Client: A histidine on a helix marks this site on a bacterial D-glycero-beta-D-manno-heptose 1-phosphate adenylyltransferase. The binder is a nanobody, numbered sequentially rather than by an antibody scheme.

Target: MLDKLAVVKSKIVSAEQAKHIVAAWRLTNQKIAFTNGCFDILHAGHVISLAGAASFGNRLIVGVNADASVKRLKSAGRPIQKEADRALLIAAMHFVDLVVVFEEDTPEKLIQLISPDVLVKGGDYKVEEIAGAQWVLDHGGKVELINYLDNSSSTNIIRKIREGL

Starting nanobody: QVQLQESGGGLVQAGGSLRLSCAASGSISSLNYLGWYRQAPGKQRELVAVIGRGLLAYADSVKGRFTISRDNAKNTVYLQMDSLRPEDTAVYYCNAFNSLDPEDDYWGQGTQVTVSS

This is the structural model for those sequences.
Amino acid sequence: MLDKLAVVKSKIVSAEQAKHIVAAWRLTNQKIAFTNGCFDILHAGHVISLAGAASFGNRLIVGVNADASVKRLKSAGRPIQKEADRALLIAAMHFVDLVVVFEEDTPEKLIQLISPDVLVKGGDYKVEEIAGAQWVLDHGGKVELINYLDNSSSTNIIRKIREGL
Amino acid sequence: QVQLQESGGGLVQAGGSLRLSCAASGSISSLNYLGWYRQAPGKQRELVAVIGRGLLAYADSVKGRFTISRDNAKNTVYLQMDSLRPEDTAVYYCNAFNSLDPEDDYWGQGTQVTVSS
């Protein structure tokens, strides 16, 4: 009987391991969706968006910004949660198949290595603004934009905590 | 650290069989991805068979002819290759890792398979 924590942790892989696993999934004709984020202070909006992304394919791969990447991209004091914890929380979701932590400011190199069938982004991004989107389109994939009506945000949660609620 | 060594390659006539072995220097029981890749001259390395992570799968070009298996007691992964064709000519490599260790990505040095018509 497998240790349940070991099963969750086994979803957290390096980019090279992900490349091998993707090659294996493609032998069985599985459609691969990819999305990414920082996921610093997980909230319901993250779960809704990830479930939506997973619905575009048979497998969902989630790129998670490494701590150093988040520090370059976010305000002082972020990330609140370490990358190992952020990755573990995402991997615990039953509809997430793989989690890959990436060091770069954008997931573009990871997207090119994975070559997903569907690149999923939330919010009001334009396709030309999405790192890796043109590469995915050029290689026969699709780009899907998800716009969920959810006012949750990690920044708002942090602000409320700092202000005593 | 695990070291992998392939053996069992060689020259065989079309329609023949070979069994490749990938012997590990340590236990393979914790390895959760085991695959056979091949690289023909002038082509990119391709995955032909995989076992692990709930998968047992084959490339379309080898389905029904190749069988991957593992023997944890002997720390060995096998590729049984039947009904061989000239287009199966390649260097065959085994690859393995345990995804719980992100630095794992073990490769053998390869074994040549040559199928004559």

Consultant: That is the target's His20, which the binder's Tyr33, Tyr37, Phe97, Asp105 and Trp107 surround. Every structure and outcome here comes from a computed prediction, with no assay behind it.

Client: The first step makes N98T and D104E in CDR3. What happens?

Consultant: The pair is predicted to impair binding severely. Asn98 only grazes the target's Gln17, while Asp104 forms a backbone hydrogen bond with it. The variant has no reliable pose, so the cause is unclear.

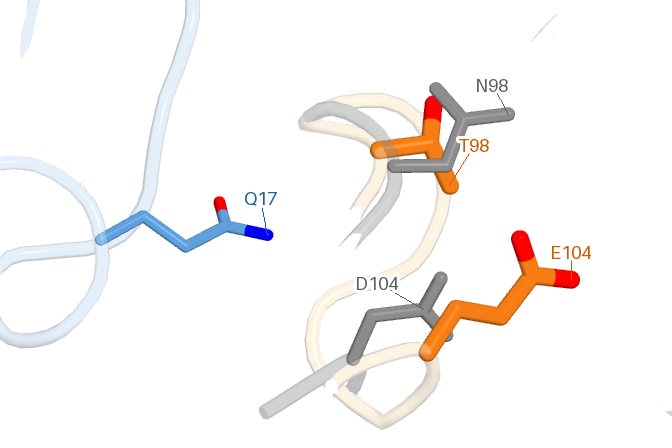
D104E and N98T near the target's Gln17, with old side chains gray, new ones orange and target residues blue. The close-ups each come from a single predicted structure, whose polar contacts are dashed; some don't hold up in repeat predictions, and the text doesn't count them.

Client: What about Y33K in CDR1 with F97L?

Consultant: Predicted binding is far weaker. Both original rings lie against the target's His20 and Ile21; Tyr33 also hydrogen-bonds to His20's backbone, and Phe97 reaches Gln17. Flexible lysine and smaller leucine probably cannot replace those flat surfaces, though the new pose is uncertain.

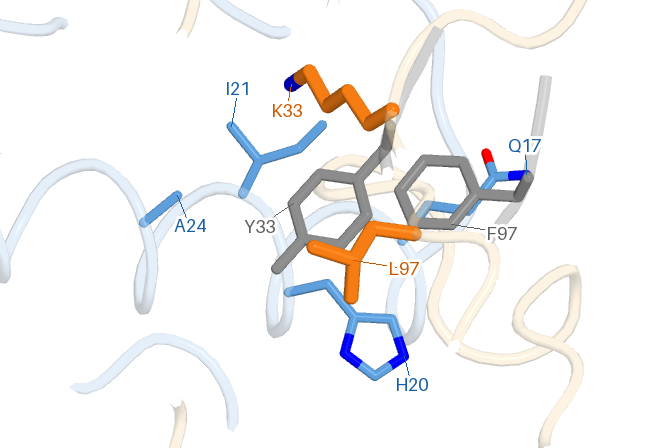
Y33K and F97L, laid onto the earlier pose, with the target's Gln17, His20 and Ile21.

Client: And R53F in CDR2 with S99N?

Consultant: They are predicted to diminish binding. Phe53 keeps arginine's contact with the target's Ile21 and adds Leu98, but cannot make its hydrogen bond to the Ser10 backbone. Asn99 retains serine's own bond to that backbone and packs against Ser10 and Val13. The lost bond may outweigh the added packing.

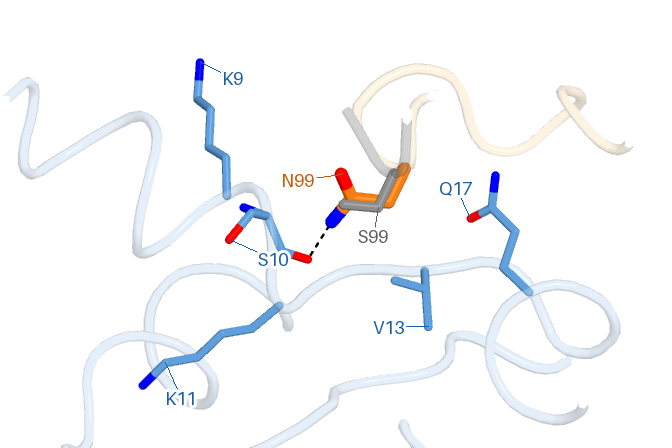
S99N beside the target's Ser10 and Val13.

Client: How do Y33F and F97N fare?

Consultant: The variant is predicted to bind much more weakly, and cannot be placed with confidence. Position 33 keeps its ring but loses its hydroxyl, while 97 becomes small and polar. Either could disturb the fit around the target's His20.

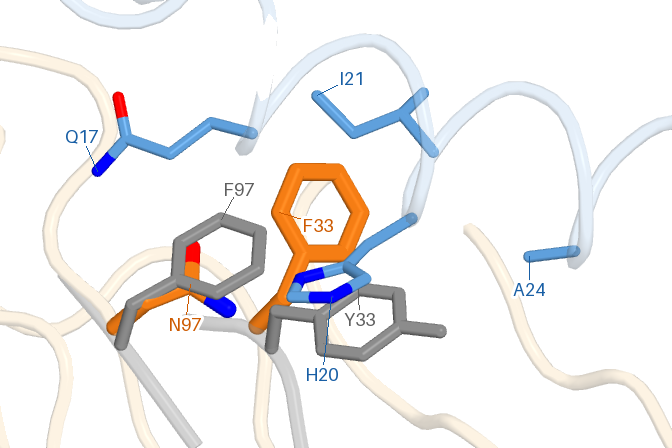
Y33F and F97N with the target's Gln17, His20 and Ile21.

Client: Next come R53S and Y58R, both in CDR2.

Consultant: These substitutions are predicted to diminish binding sharply. Ser53 makes no lasting contact, presumably being too short to reach the target's Ser10 and Ile21 as arginine does. Position 58 merely brushes the target's Leu27 before and after.

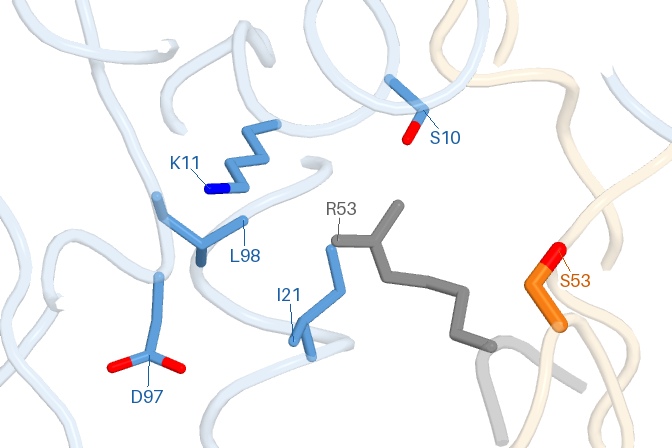
R53S near the target's Ser10 and Ile21.

Client: What does Y33T do alongside A59P?

Consultant: Together they are predicted to impair binding heavily, leaving no dependable pose. Threonine lacks tyrosine's reach toward the target's His20 and Ile21. Ala59 hardly meets the target, but proline could distort the binder's backbone.

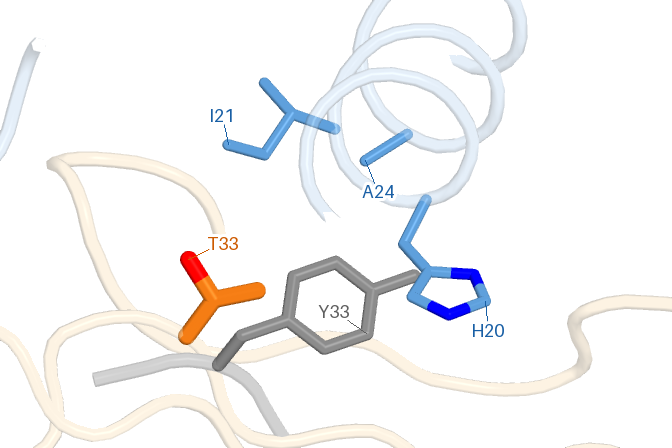
Y33T with the target's His20, Ile21 and Ala24.

Client: And R53D with P102L?

Consultant: Expect far weaker binding, with the pose unresolved. Aspartate reverses the charge at 53 and cannot donate a hydrogen bond to the target's Ser10 backbone. Pro102 only skims the target's Ser14 and Gln17, but may help shape CDR3.

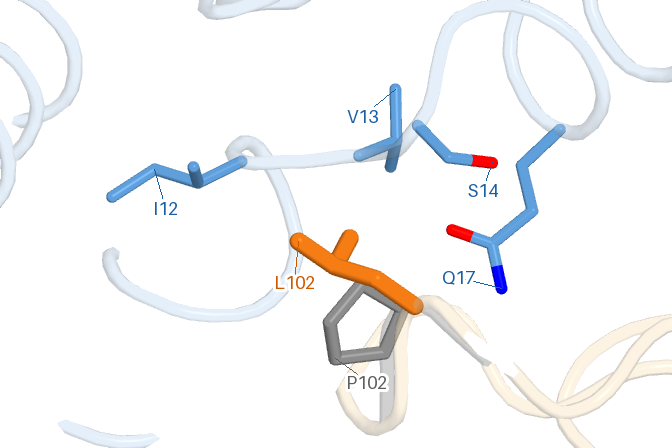
P102L near the target's Ser14 and Gln17.

Client: What follows from R53K and D104N?

Consultant: They are predicted to impair binding greatly. Lysine keeps the charge facing the target's Ser10, and asparagine keeps roughly aspartate's shape near Gln17, yet no convincing pose emerges. The original contacts do not explain so large a drop.

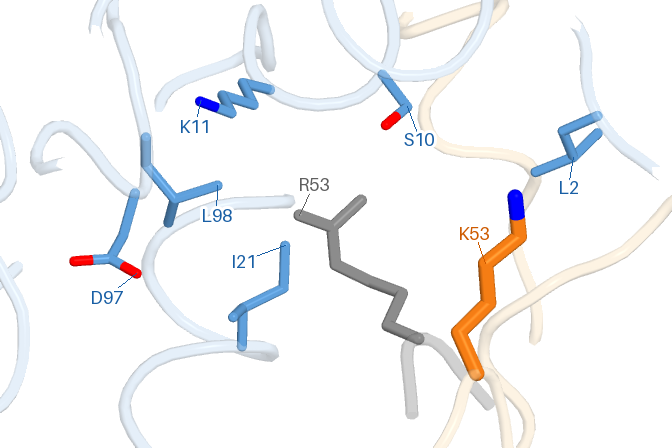
R53K near the target's Ser10 and Ile21.

Client: How about Y33S with Y58V?

Consultant: This design is predicted to bind far more weakly. Ser33 loses tyrosine's hydrogen bond and packing at the target's His20 and Ile21. Val58 stays marginal, and the binder's Ala57 comes away from the target's Leu27. The missing tyrosine at 33 is the likelier cause.

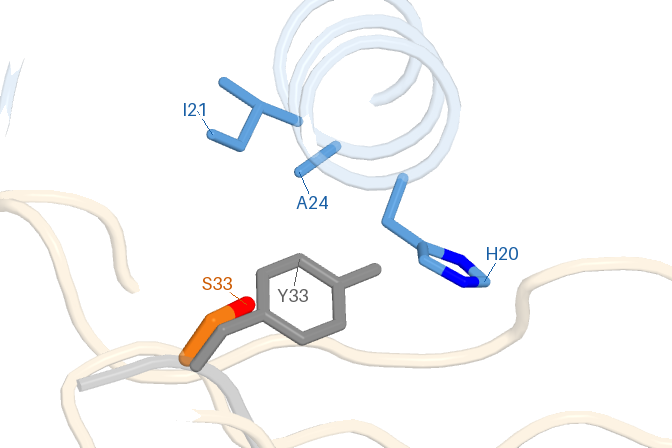
Y33S with the target's His20, Ile21 and Ala24.

Client: The next step pairs N32L in CDR1 with F97T.

Consultant: It is predicted to diminish binding steeply, with no trustworthy pose. Asn32 scarcely contacts the target's Ser10, so suspicion falls on threonine, which offers much less surface than Phe97 does to Gln17, His20 and Ile21.

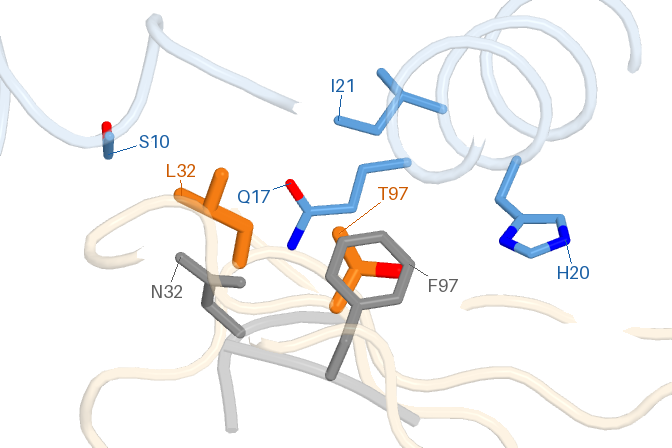
F97T and N32L with the target's Ser10, Gln17, His20 and Ile21.

Client: What of Y33N with N98T?

Consultant: Predicted binding falls a long way, and the pose is uncertain. Asparagine can hydrogen-bond but has no ring to lay against the target's His20. N98T also features in the first step's drop, so it may contribute. The starting design remains the running best.

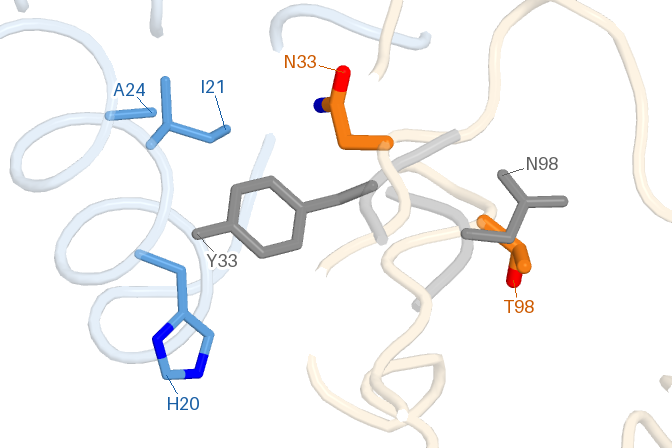
Y33N and N98T with the target's His20, Ile21 and Ala24.

Client: And L100G with D105L, in CDR3?

Consultant: They are predicted to improve binding, and this becomes the running best. Asp105 hydrogen-bonds to the target's His20 but sits near the negative Glu16. Leu105 gives up that bond and packs against Glu16, plausibly relieving repulsion. Gly100 sheds most of leucine's contact with the target's Lys9 and Ser10, though it may let the loop settle. The binder's Tyr37 now packs on His20, and Pro102 on Ser14. Neither substitution can take sole credit.

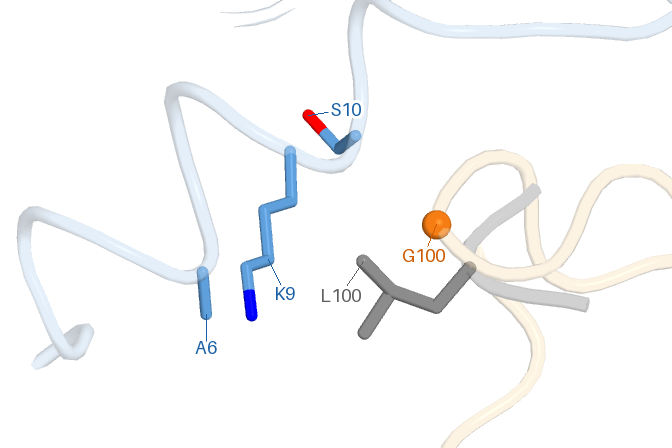
L100G beside the target's Lys9 and Ser10.

Client: On that design, what do G52Y and N95I do?

Consultant: They are predicted to boost binding, and both carry forward into the new running best. Gly52 in CDR2 has no stable contact, whereas tyrosine lies against the target's Ile21 and Trp25. Ile95 packs on His20, which asparagine only grazes, and Leu105 gains Gln17. Covering more nonpolar surface probably outweighs the loss of Arg53's contacts and of Pro102's packing on Ser14.

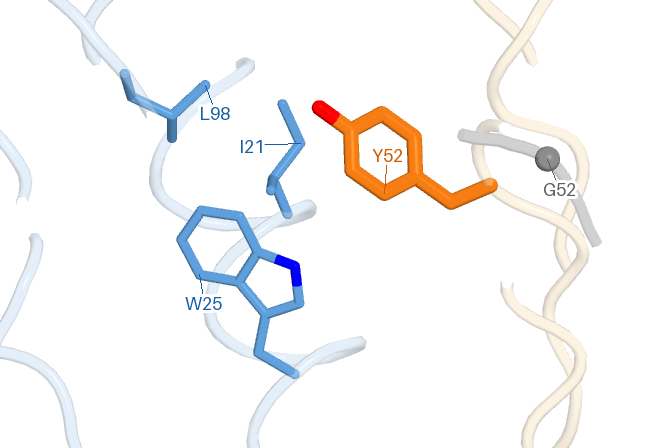
G52Y with the target's Ile21, Trp25 and Leu98.

Client: Then Y52L with A57D?

Consultant: Predicted binding is about unchanged, so the running best stays. Leu52 keeps the target's Ile21 but misses Trp25, while Asp57 adds Thr28 to alanine's contact with Leu27. Arg53 regains its bond to Ser10, and Pro102 engages Val13 and Ser14. However, the binder's Leu55 leaves Ala24, and Gly100 loses a backbone-to-backbone hydrogen bond with the target's Ile12. Gains and losses seem to cancel.

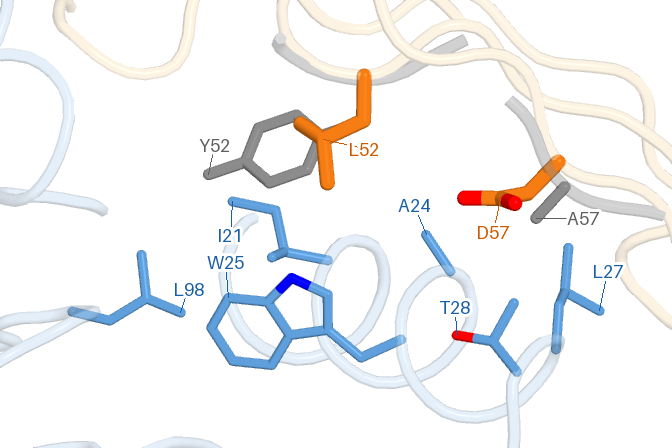
Y52L and A57D with the target's Ile21, Trp25, Leu27 and Thr28.

Client: What happens with A59W and F97S?

Consultant: They are predicted to impair binding drastically, and no credible pose remains. Serine removes the ring covering the target's Gln17, His20 and Ile21. Tryptophan might also crowd a position where alanine just brushes Leu27.

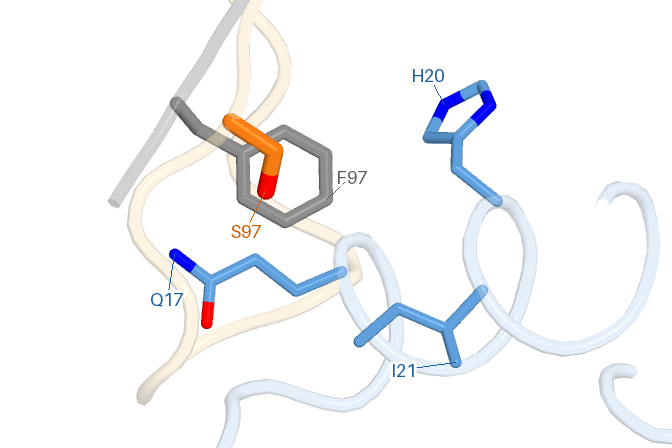
F97S, laid onto the earlier pose, with the target's Gln17, His20 and Ile21.

Client: And L55K with S99R?

Consultant: Binding is predicted to hold roughly level, so neither is kept. Lys55 abandons leucine's packing on the target's Ala24 and Trp25. Arg99 keeps the Ser10 backbone bond, adds another to Ser10, and lies along it, Val13, Ile21 and Leu98, perhaps compensating. Pro102 again engages Val13 and Ser14, while Gly100 loses its Ile12 bond.

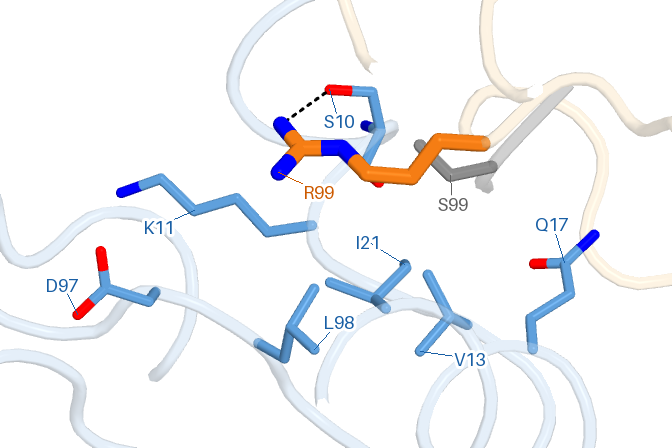
S99R among the target's Ser10, Val13, Ile21 and Leu98.

Client: Which design is best overall?

Consultant: The one carrying G52Y, N95I, L100G and D105L. It is predicted to bind far more tightly than the start, with a confidently modelled interface.

Final nanobody: QVQLQESGGGLVQAGGSLRLSCAASGSISSLNYLGWYRQAPGKQRELVAVIYRGLLAYADSVKGRFTISRDNAKNTVYLQMDSLRPEDTAVYYCIAFNSGDPEDLYWGQGTQVTVSS

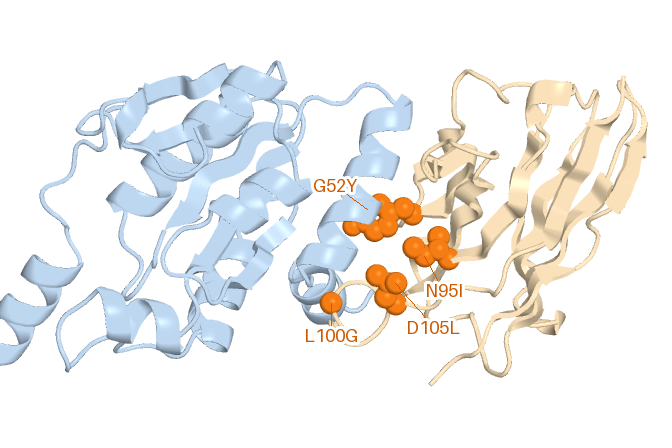
The whole final complex, target pale blue and binder pale orange, with side chains that differ from the start as orange spheres.

Client: So what does this target want?

Consultant: The predictions favor enclosing the target's His20 and neighboring Ile21. The binder's Tyr33 and Phe97 cover both, while Ile95 and the framework's Tyr37 and Trp107 meet His20. Every variant replacing Tyr33 or Phe97 is predicted to bind far more weakly, although each carries a second substitution.

Along the target's helix, from Ile21 to Leu27, they favor nonpolar surface from Leu47, Val50, Leu55, Ala57 and a bulky residue at 52. CDR3 supplies hydrogen bonds to the target's Ser10, Ile12 and Gln17, with glycine at 100 and leucine at 105 favored as a pair.

They argue against losing the rings at 33 and 97, and probably against a negative charge beside the target's Glu16. Replacing Arg53 or Asp104 also looks risky in the starting design, though Arg53 makes no steady contact in the final one.